# Fitting a minibinder to a fungal NAD(P)-binding protein

The surface covered here belongs to an NAD(P)-binding protein from Leotiomycetes. It consists of a short, histidine-bearing helix and loop, an adjoining hydrophobic patch, and acidic side chains around the rim. An 86-residue minibinder met it with its first helix, third helix and C-terminal tail.

Target sequence: MASRKLILTISASLHLAGHPISSILSKQWSLAPPELSSRFENIGYQVDPTDPNTVSGLRKVIKERQWDGIIFGWCIRGHVEFTELFEKLVQVAFKELIKNRNGRVEGNEVKVMFCEGPGGLVKAVARNFPGGL

Starting binder: SLSGAEKKEVAFQKRRLGASLRASLRFLRDALAKMKDGAKRAQTKDARKQVKGLLKELAKAKNLAEIQVVEDKMAVVMKPFVEYVV

Computed backbone of the complex, before any changes:
């Protein structure tokens, strides 16, 4: 029964490493304990710094679903060359999250999360959605 | 021969992948600066050398198929470093 919590992970992994975020997520969640992985669906948004529509694409993806959490990946946040891009992505995400507050109960707000790399993805989710939630 | 639309797409993909390969070089440089392990350092220096070679291959690419070969090679070269990327 099982509606899983819906998590969006935002990453430039294809641009930086030639590997789509979807394959990174699949690998990392396959390593998670089943009692954790059964509670979450983690979908990736592939940021392309060379695409002028990459920021508006994030807005569209956020609007399409009722997200429980958003993870900003390290490869954008951790590199100074992406400072302006990261700022725009955060602004767009917060703007859409503020718009969606009218339909949410206080205390059940979208969790904004960060990770230090692929190995931190499951840990970030676990610390923000403790057992029983 | 390539049509005008195909030439525009080739030029676009060469710019996109070129930017991607150059970003990967900077990422590997930054990773190398933090590494202490000699074997991992050697692996990273070799990966940077291979990415530089891919930039040369990309410059010679004349069509989308040749660009895709370069992109596929990038994914192979960068596979050991995916653990540092998300």
């Amino acid at each position: 029964m099982a509606s899983r919590k819906l998590i969006l992970t935002i990453s430039a992994s294809l641009h930086l490493a030639g590997h789509p975020i979807s394959s990174i997520l699949s690998k990392q969640w396959s390593l998670a304990p089943p009692e954790l992985s059964s509670r979450f669906e983690n979908i990736g948004y592939q940021v392309d710094p060379t695409d002028p529509n990459t920021v508006s694409g994030l807005r569209k993806v956020i609007k399409e679903r009722q997200w429980d959490g958003i993870i900003f990946g390290w490869c954008i946040r951790g590199h100074v060359e992406f400072t302006e891009l990261f700022e725009k992505l955060v602004q767009v995400a917060f703007k859409e999250l503020i718009k969606n507050r009218n339909g949410r109960v206080e205390g059940n707000e979208v969790k904004v999360m960060f990770c230090e790399g692929p190995g931190g993805l499951v840990k970030a989710v676990a610390r923000n959605f403790p057992g029983g939630l | 021969s390539l049509s005008g639309a195909e030439k525009k797409e080739v030029a676009f993909q060469k710019r996109r992948l070129g930017a991607s390969l150059r970003a990967s070089l900077r990422f590997l440089r930054d990773a190398l600066a933090k590494m202490k392990d000699g074997a991992k350092r050697a692996q990273t220096k070799d990966a940077r050398k291979q990415v530089k070679g891919l930039l040369k291959e990309l410059a010679k690419a004349k069509n989308l198929a040749e660009i895709q070969v370069v992109e596929d090679k990038m994914a192979v070269v960068m596979k050991p470093f995916v653990e540092y990327v998300v």

All structures and binding changes below were predicted by computation, not observed in experiments. A script chose the mutations, always in the binder, and each step was compared with the current lead, initially the starting design.

## The helices around the target's histidines

Step 1 combined Ala65→Lys + Met74→Lys + Lys79→Glu + Val85→Thr. Ala65 had no stable contact, Met74 lay against target Ala17 and Gly18, Lys79 against target His19, and Val85 against target Ser13, Ala17 and Cys75. Predicted binding was badly compromised. No reliable complex emerged, leaving the culprit unknown.

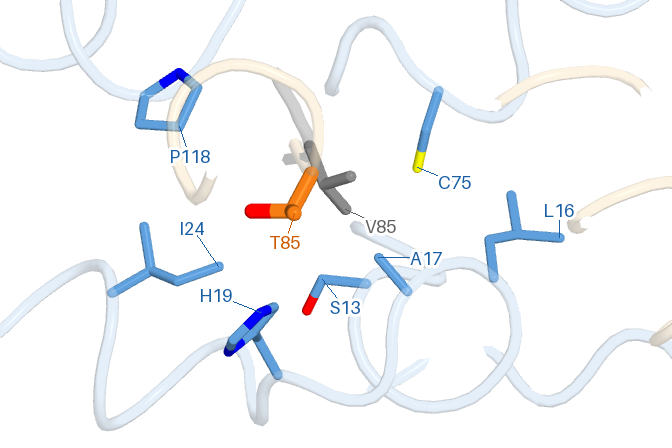
Val85→Thr near target Ser13, Ala17 and Cys75, with the old side chain gray, the new one orange and target residues blue. Throughout, dashed lines are the polar contacts of just the one model drawn; the description keeps to bonds found in a majority of the models.

Step 2 tried Ser20→Ala + Ala23→Gln + Met74→Phe + Glu83→Arg. Ser20 and Ala23 touched target His15, with Ser20 hydrogen-bonding to its backbone. Met74 covered target Ala17 and Gly18, and Glu83 grazed target Pro118. In the model, this binder was much worse at binding. Gln23 added target Phe82 and Phe74 added target Leu16, while Arg83 stayed marginal. Ala20 lost the hydrogen bond, which may have outweighed the extra packing.

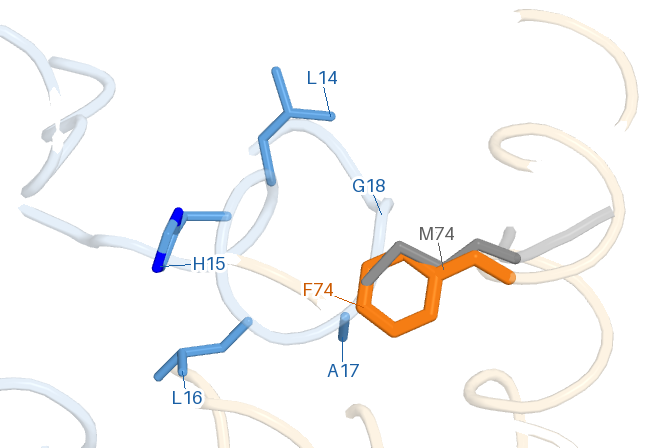
Met74→Phe beside target Leu16, Ala17 and Gly18.

Step 3 made Ala19→Glu + Ser20→Pro, changing a residue that brushed target His15 and Thr50 and the serine bonded to that histidine's backbone. Engagement was expected to be severely impaired, with no dependable pose. Proline lacks a hydroxyl and disrupts helices, so it was a plausible cause.

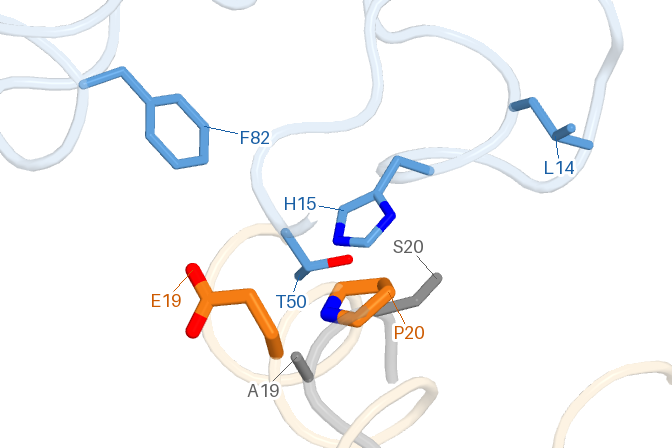
Ala19→Glu + Ser20→Pro near target His15 and Thr50.

Step 4 paired Arg26→Glu + Val82→Arg. Arg26 formed a salt bridge with target Glu81, and Val82 rested on target His19 and Ile24. Predicted affinity fell steeply, and the binder could not be placed with confidence. Facing one acid with another could have been responsible, as could crowding a charge into the valine's spot.

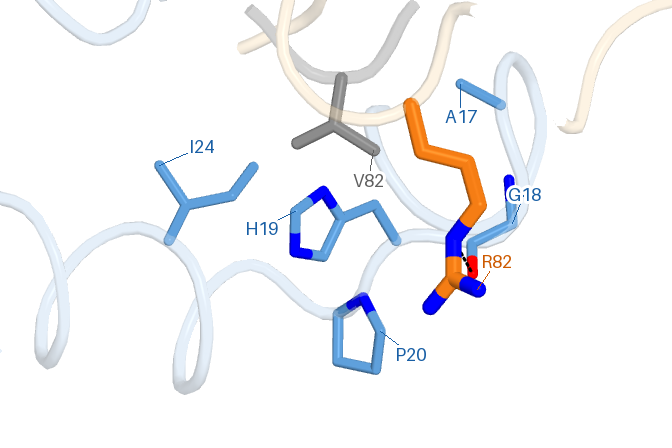
Val82→Arg near target His19 and Ile24.

Step 5 introduced Arg16→Tyr + Arg26→Lys + Ala75→Ser + Lys79→Arg. Arg16 skimmed target Asp48 and Thr50, Arg26 paired with target Glu81, and Ala75 and Lys79 touched target His19, the alanine also through a backbone hydrogen bond. The target was predicted to be engaged far less well. No convincing pose remained to explain why, although three of the swaps were chemically mild.

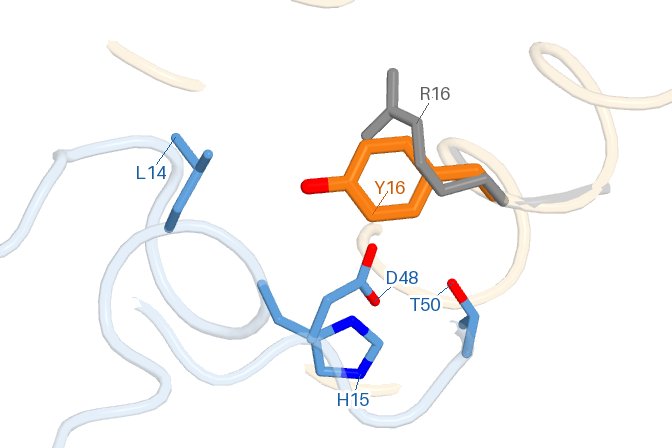
Arg16→Tyr, overlaid on the earlier pose, near target Asp48 and Thr50.

Step 6 tested Ala19→Ser + Ser24→Ala + Arg26→Phe + Tyr84→Glu. Ser24 hydrogen-bonded to the backbone of target Leu16 and Arg26 held target Glu81. Ala19 only brushed target His15 and Thr50, and Tyr84 target Trp74 and Pro118. The computation indicated weaker binding. The binder shifted: Ser19 met target Tyr45 and bonded to the Gln46 backbone, Ala24 lay on target Leu14, Phe26 grazed target Asp48 and Thr50, and Glu84 had no lasting partner. Losing two polar anchors may have let it slide.

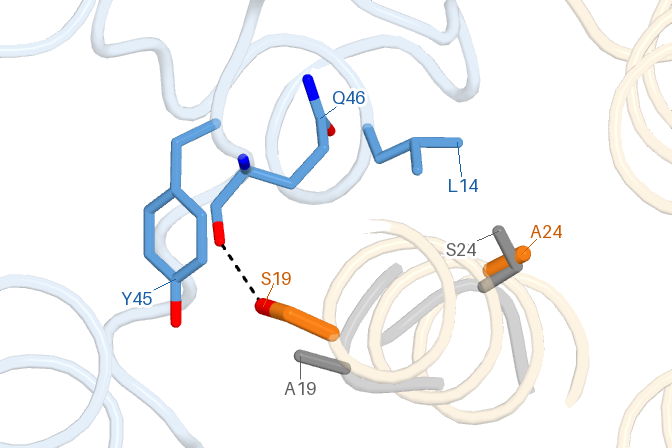
Ala19→Ser + Ser24→Ala near target Leu14, Tyr45 and Gln46, with the old binder overlaid on the new pose.

## The tail and its neighbors

Step 7 brought Phe27→Leu + Val85→Arg. Phe27 leaned on target His79, and Val85 on target Ser13, Ala17 and Cys75. The model made this a much poorer binder, without a settled pose. A long, charged arginine probably suited the valine's compact site badly.

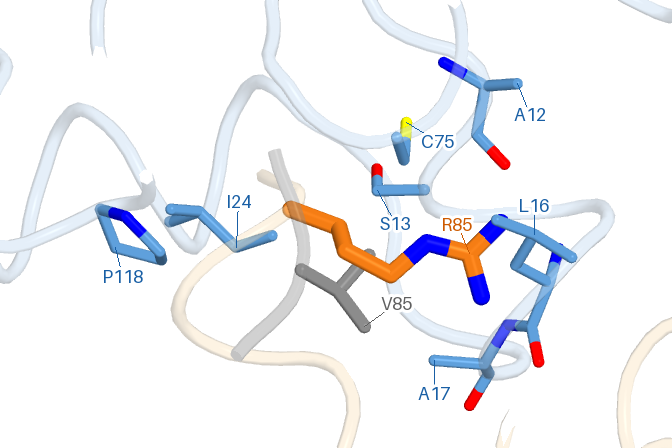
Val85→Arg, overlaid on the earlier pose, near target Ser13, Ala17 and Cys75.

Step 8 combined Arg16→Leu + Ser24→Trp + Asp30→Ser + Val86→Ile. Arg16 skimmed target Asp48 and Thr50, Ser24 bonded to target Leu16, and Asp30 had no regular contact. The terminal Val86 nestled among target Ile21, Ile24, Gly117, Pro118 and Leu121, its backbone hydrogen-bonded to those of target Trp74 and Cys75. Predicted engagement was greatly impaired, and no trustworthy complex formed. Tryptophan may have been too bulky for a position so near the target's backbone.

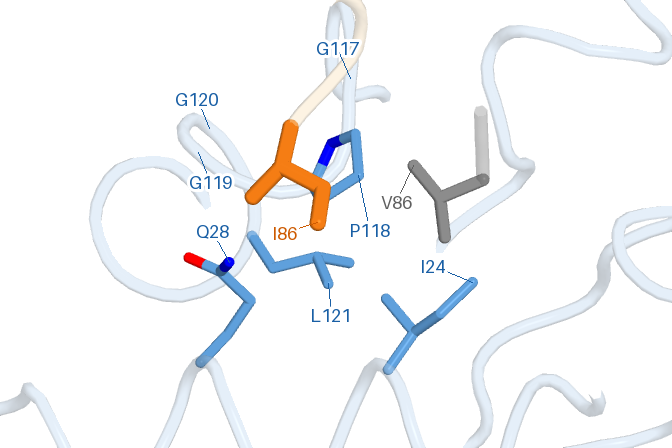
Val86→Ile, overlaid on the earlier pose, near target Ile24, Pro118 and Leu121.

Step 9 applied Ala23→Thr + Lys79→Val + Val85→Gly + Val86→Leu. The first two positions touched target His15 and His19 respectively, while the valines seated the tail around target Cys75. Computed affinity moved downward. Thr23 gained a hydrogen bond to target His15 and contact with Phe82, but Val79, Gly85 and Leu86 made only glancing contacts. The tail's backbone bonds vanished, suggesting that its loosening cost more than the threonine gained.

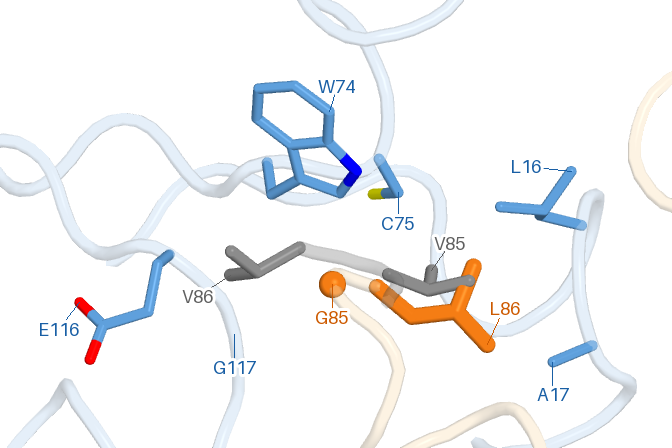
Val85→Gly + Val86→Leu near target Trp74 and Cys75, with the old binder overlaid on the new pose.

## Around the target's Leu14–His19 stretch

Step 10 made Phe27→Ser + Ala75→Ser, at residues touching target His79 and His19 respectively. Predicted engagement was far below the current lead's, with no credible pose. Stripping hydrophobic bulk from position 27 was one possible reason.

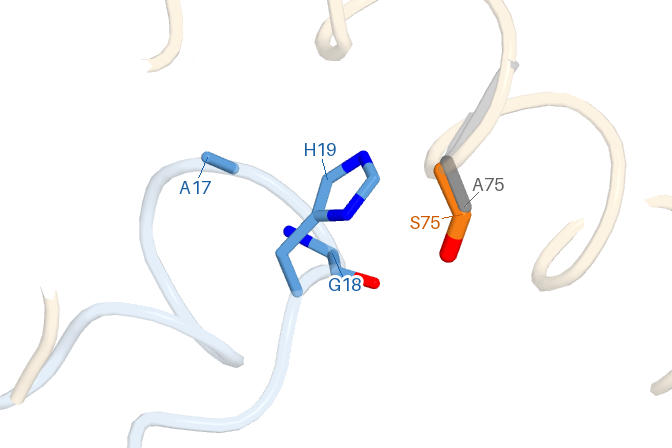
Ala75→Ser, overlaid on the earlier pose, near target Gly18 and His19.

Step 11 paired Ala75→Leu + Val82→Thr. Both originals touched target His19, and Val82 also reached target Ile24. Binding appeared heavily compromised in the calculation, and the binder's placement was uncertain. Threonine resembles valine in shape, but its hydroxyl may have been unwelcome beside the isoleucine.

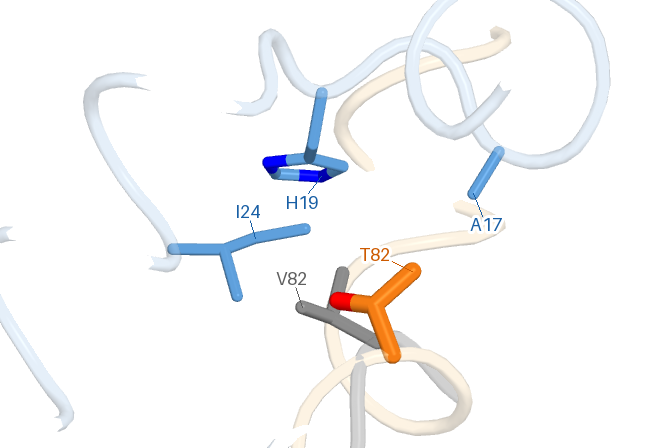
Val82→Thr, overlaid on the earlier pose, near target His19 and Ile24.

Step 12 tried Phe27→Leu + Met74→Arg, replacing the contacts with target His79 and with target Ala17 and Gly18. The model rated this a better binder, and it became the current lead. Leu27 settled on target Leu16. Arg74 kept methionine's packing and hydrogen-bonded to the backbones of target Leu14 and His15, while Val85 gained a backbone bond to target Ser11. Arginine's long stem and hydrogen-donating tip plausibly suited this stretch, though neither mutation was tested alone. Leu27 had also appeared in step 7, pointing suspicion there toward Arg85.

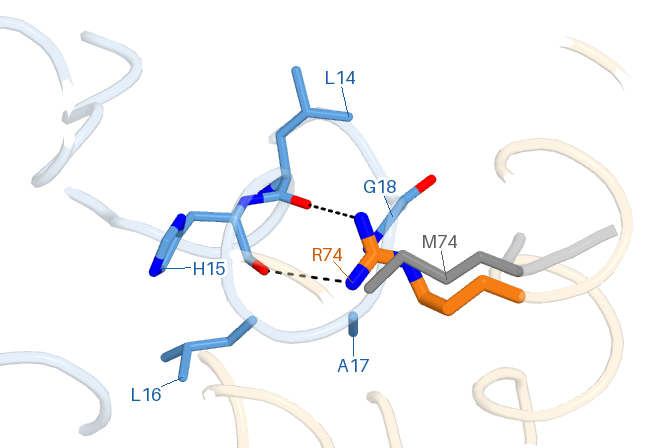
Met74→Arg beside target Leu14, His15, Ala17 and Gly18.

Step 13 introduced Ala19→Val + Ala23→Val + Ser24→Asp + Val86→Thr. The alanines lay by target His15, Ser24 bonded to target Leu16, and Val86 filled the hydrophobic patch. Engagement was expected to suffer greatly, and no firm pose was found. Aspartate normally cannot donate a hydrogen bond as serine does, and threonine made the tail more polar. Either could have mattered.

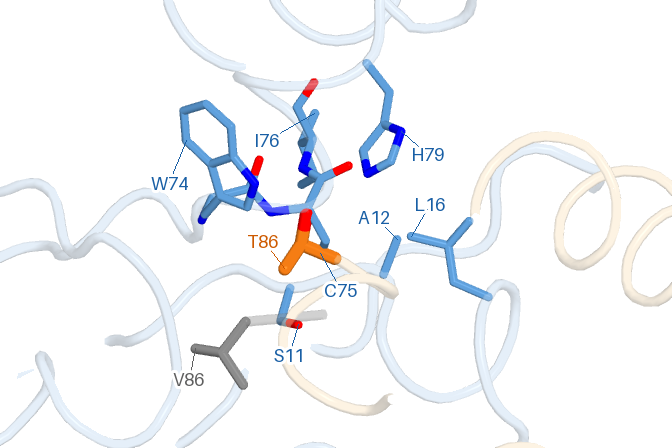
Val86→Thr, overlaid on the earlier pose, near target Trp74 and Cys75.

Step 14 made Ser20→Gln + Arg74→Gln. Both originals hydrogen-bonded to the backbone of target His15, and Arg74 also to that of Leu14. Predicted affinity dropped sharply. Gln20 still touched target His15, Gln74 kept only target Ala17, and Ala23 picked up target Leu16. The hydrogen bonds were gone, suggesting that polarity was not enough without the right reach.

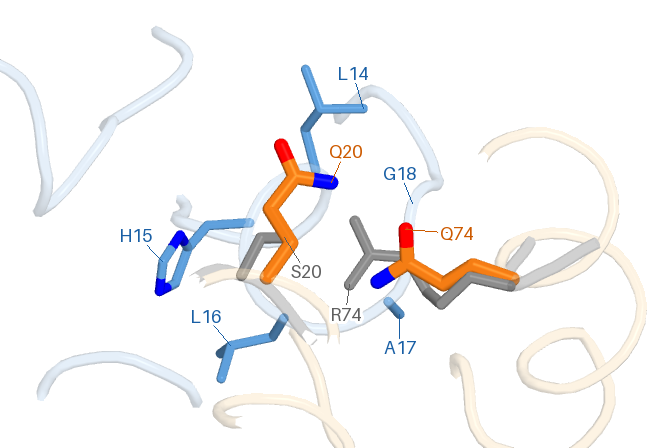
Ser20→Gln + Arg74→Gln near target Leu14, His15 and Ala17.

## The third helix, the tail and the rim

Step 15 combined Gly38→Lys + Ala75→Lys + Lys79→Glu + Val85→Thr. Gly38 had no stable contact, Ala75 and Lys79 flanked target His19, and Val85 touched target Ser13, Leu16 and Ala17 while bonding to Ser11. The target was predicted to be engaged better, so all four were carried forward. Lys38 stayed off the interface, Lys75 retained alanine's contacts, and Thr85 kept only target Ser13. Glu79 gained a hydrogen bond to target His19, and Arg16 formed a salt bridge with target Asp48, which together may explain the gain. Glu79 and Thr85 had both featured in step 1, so their effect evidently depended on their company.

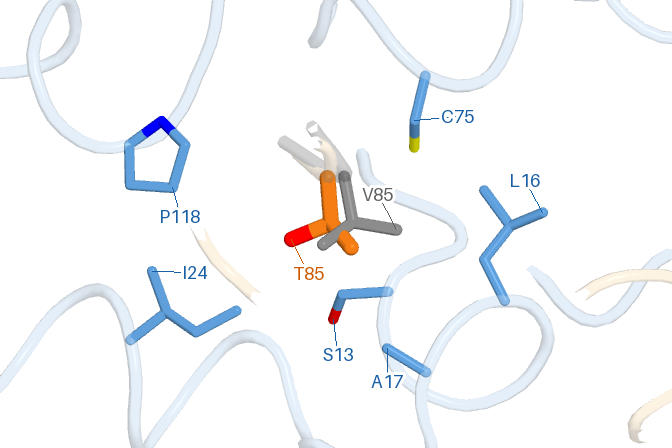
Val85→Thr near target Ser13, Leu16 and Ala17.

Step 16 tested Ala23→Val + Val86→Phe, changing the residue on target His15 and the one in the hydrophobic patch. The computation showed a large loss of binding. Val23 moved to target Leu16 and Phe82. Phe86 reached target Thr9, Ser11, Gly73 and Cys115, but lost Leu121 and the backbone bonds to Trp74 and Cys75. Helix contacts also rearranged, with Leu27 trading target Leu16 for His79. The larger side chains probably pushed the binder out of position.

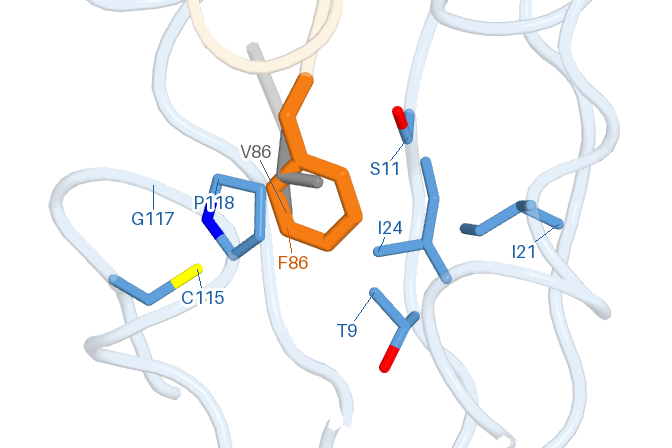
Val86→Phe among target Thr9, Ile21, Ile24 and Cys115.

Step 17 paired Glu71→Lys + Lys75→Ala. Glu71 had no regular partner, while Lys75 touched target His19 and bonded to it through its own backbone. Modelled binding was about the same, and the current lead stayed. Lys71 likewise found no partner, and Ala75 lost the packing but kept the hydrogen bond, suggesting that the lysine side chain contributed little.

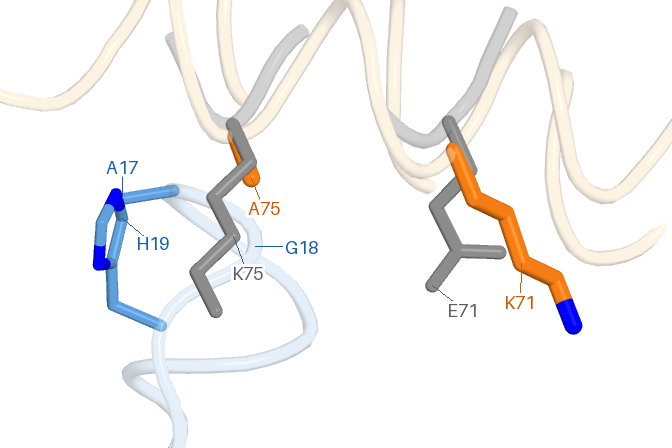
Glu71→Lys + Lys75→Ala, with target Ala17, Gly18 and His19 shown.

Step 18 made Arg26→Glu + Glu79→Lys, reversing the charges that met target Glu81 and His19. Engagement was predicted to be severely impaired, with no reliable pose. Lys79 had been tolerated in earlier leads, so repulsion between Glu26 and target Glu81 was the likelier cause.

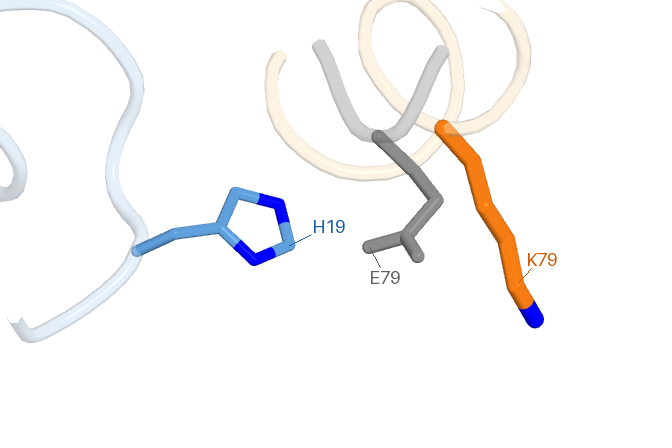
Glu79→Lys, overlaid on the earlier pose, beside target His19.

## What this target wants

The best design came from step 15 and carried Phe27→Leu + Gly38→Lys + Met74→Arg + Ala75→Lys + Lys79→Glu + Val85→Thr. It was predicted to bind far better than the start, with a confidently modelled interface.

Final binder: SLSGAEKKEVAFQKRRLGASLRASLRLLRDALAKMKDKAKRAQTKDARKQVKGLLKELAKAKNLAEIQVVEDKRKVVMEPFVEYTV

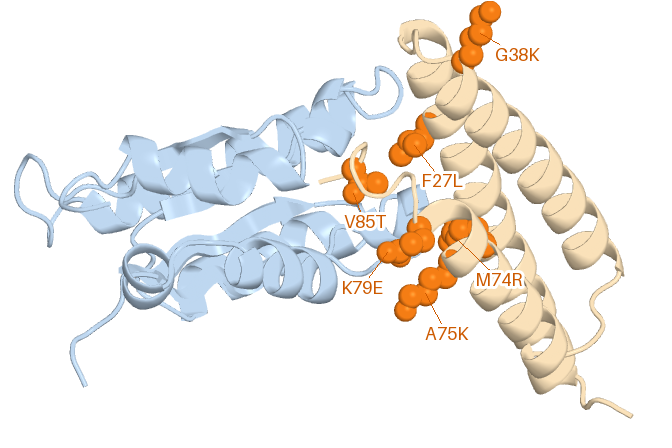
The final complex, with the target pale blue, the binder pale orange and mutated side chains as orange spheres.

Because mutations came in groups, each preference is an inference. On the first helix, the predictions favor serines at 20 and 24 to bond with the backbone of target His15 and Leu16, a small Ala23 between them, and hydrophobic Leu27 against target Leu16. Arg16 and Arg26 suit the target's acidic Asp48 and Glu81.

On the third helix, they favor Arg74 and Met78 over target Ala17, although Arg74's hydrogen bonds from step 12 did not persist in the final model. Target His19 is held by Glu79 and the backbone of position 75, where lysine or alanine served. The tail does best with compact side chains: Val82 on target His19 and Ile24, threonine or valine at 85, and Val86 in the hydrophobic patch, its backbone bonded to target Trp74 and Cys75.

The predictions argue against an acid at 26, replacing either serine, arginine at 82 or 85, and enlarging Val86 or making it polar. Extra packing did not pay in the models when those backbone hydrogen bonds were lost.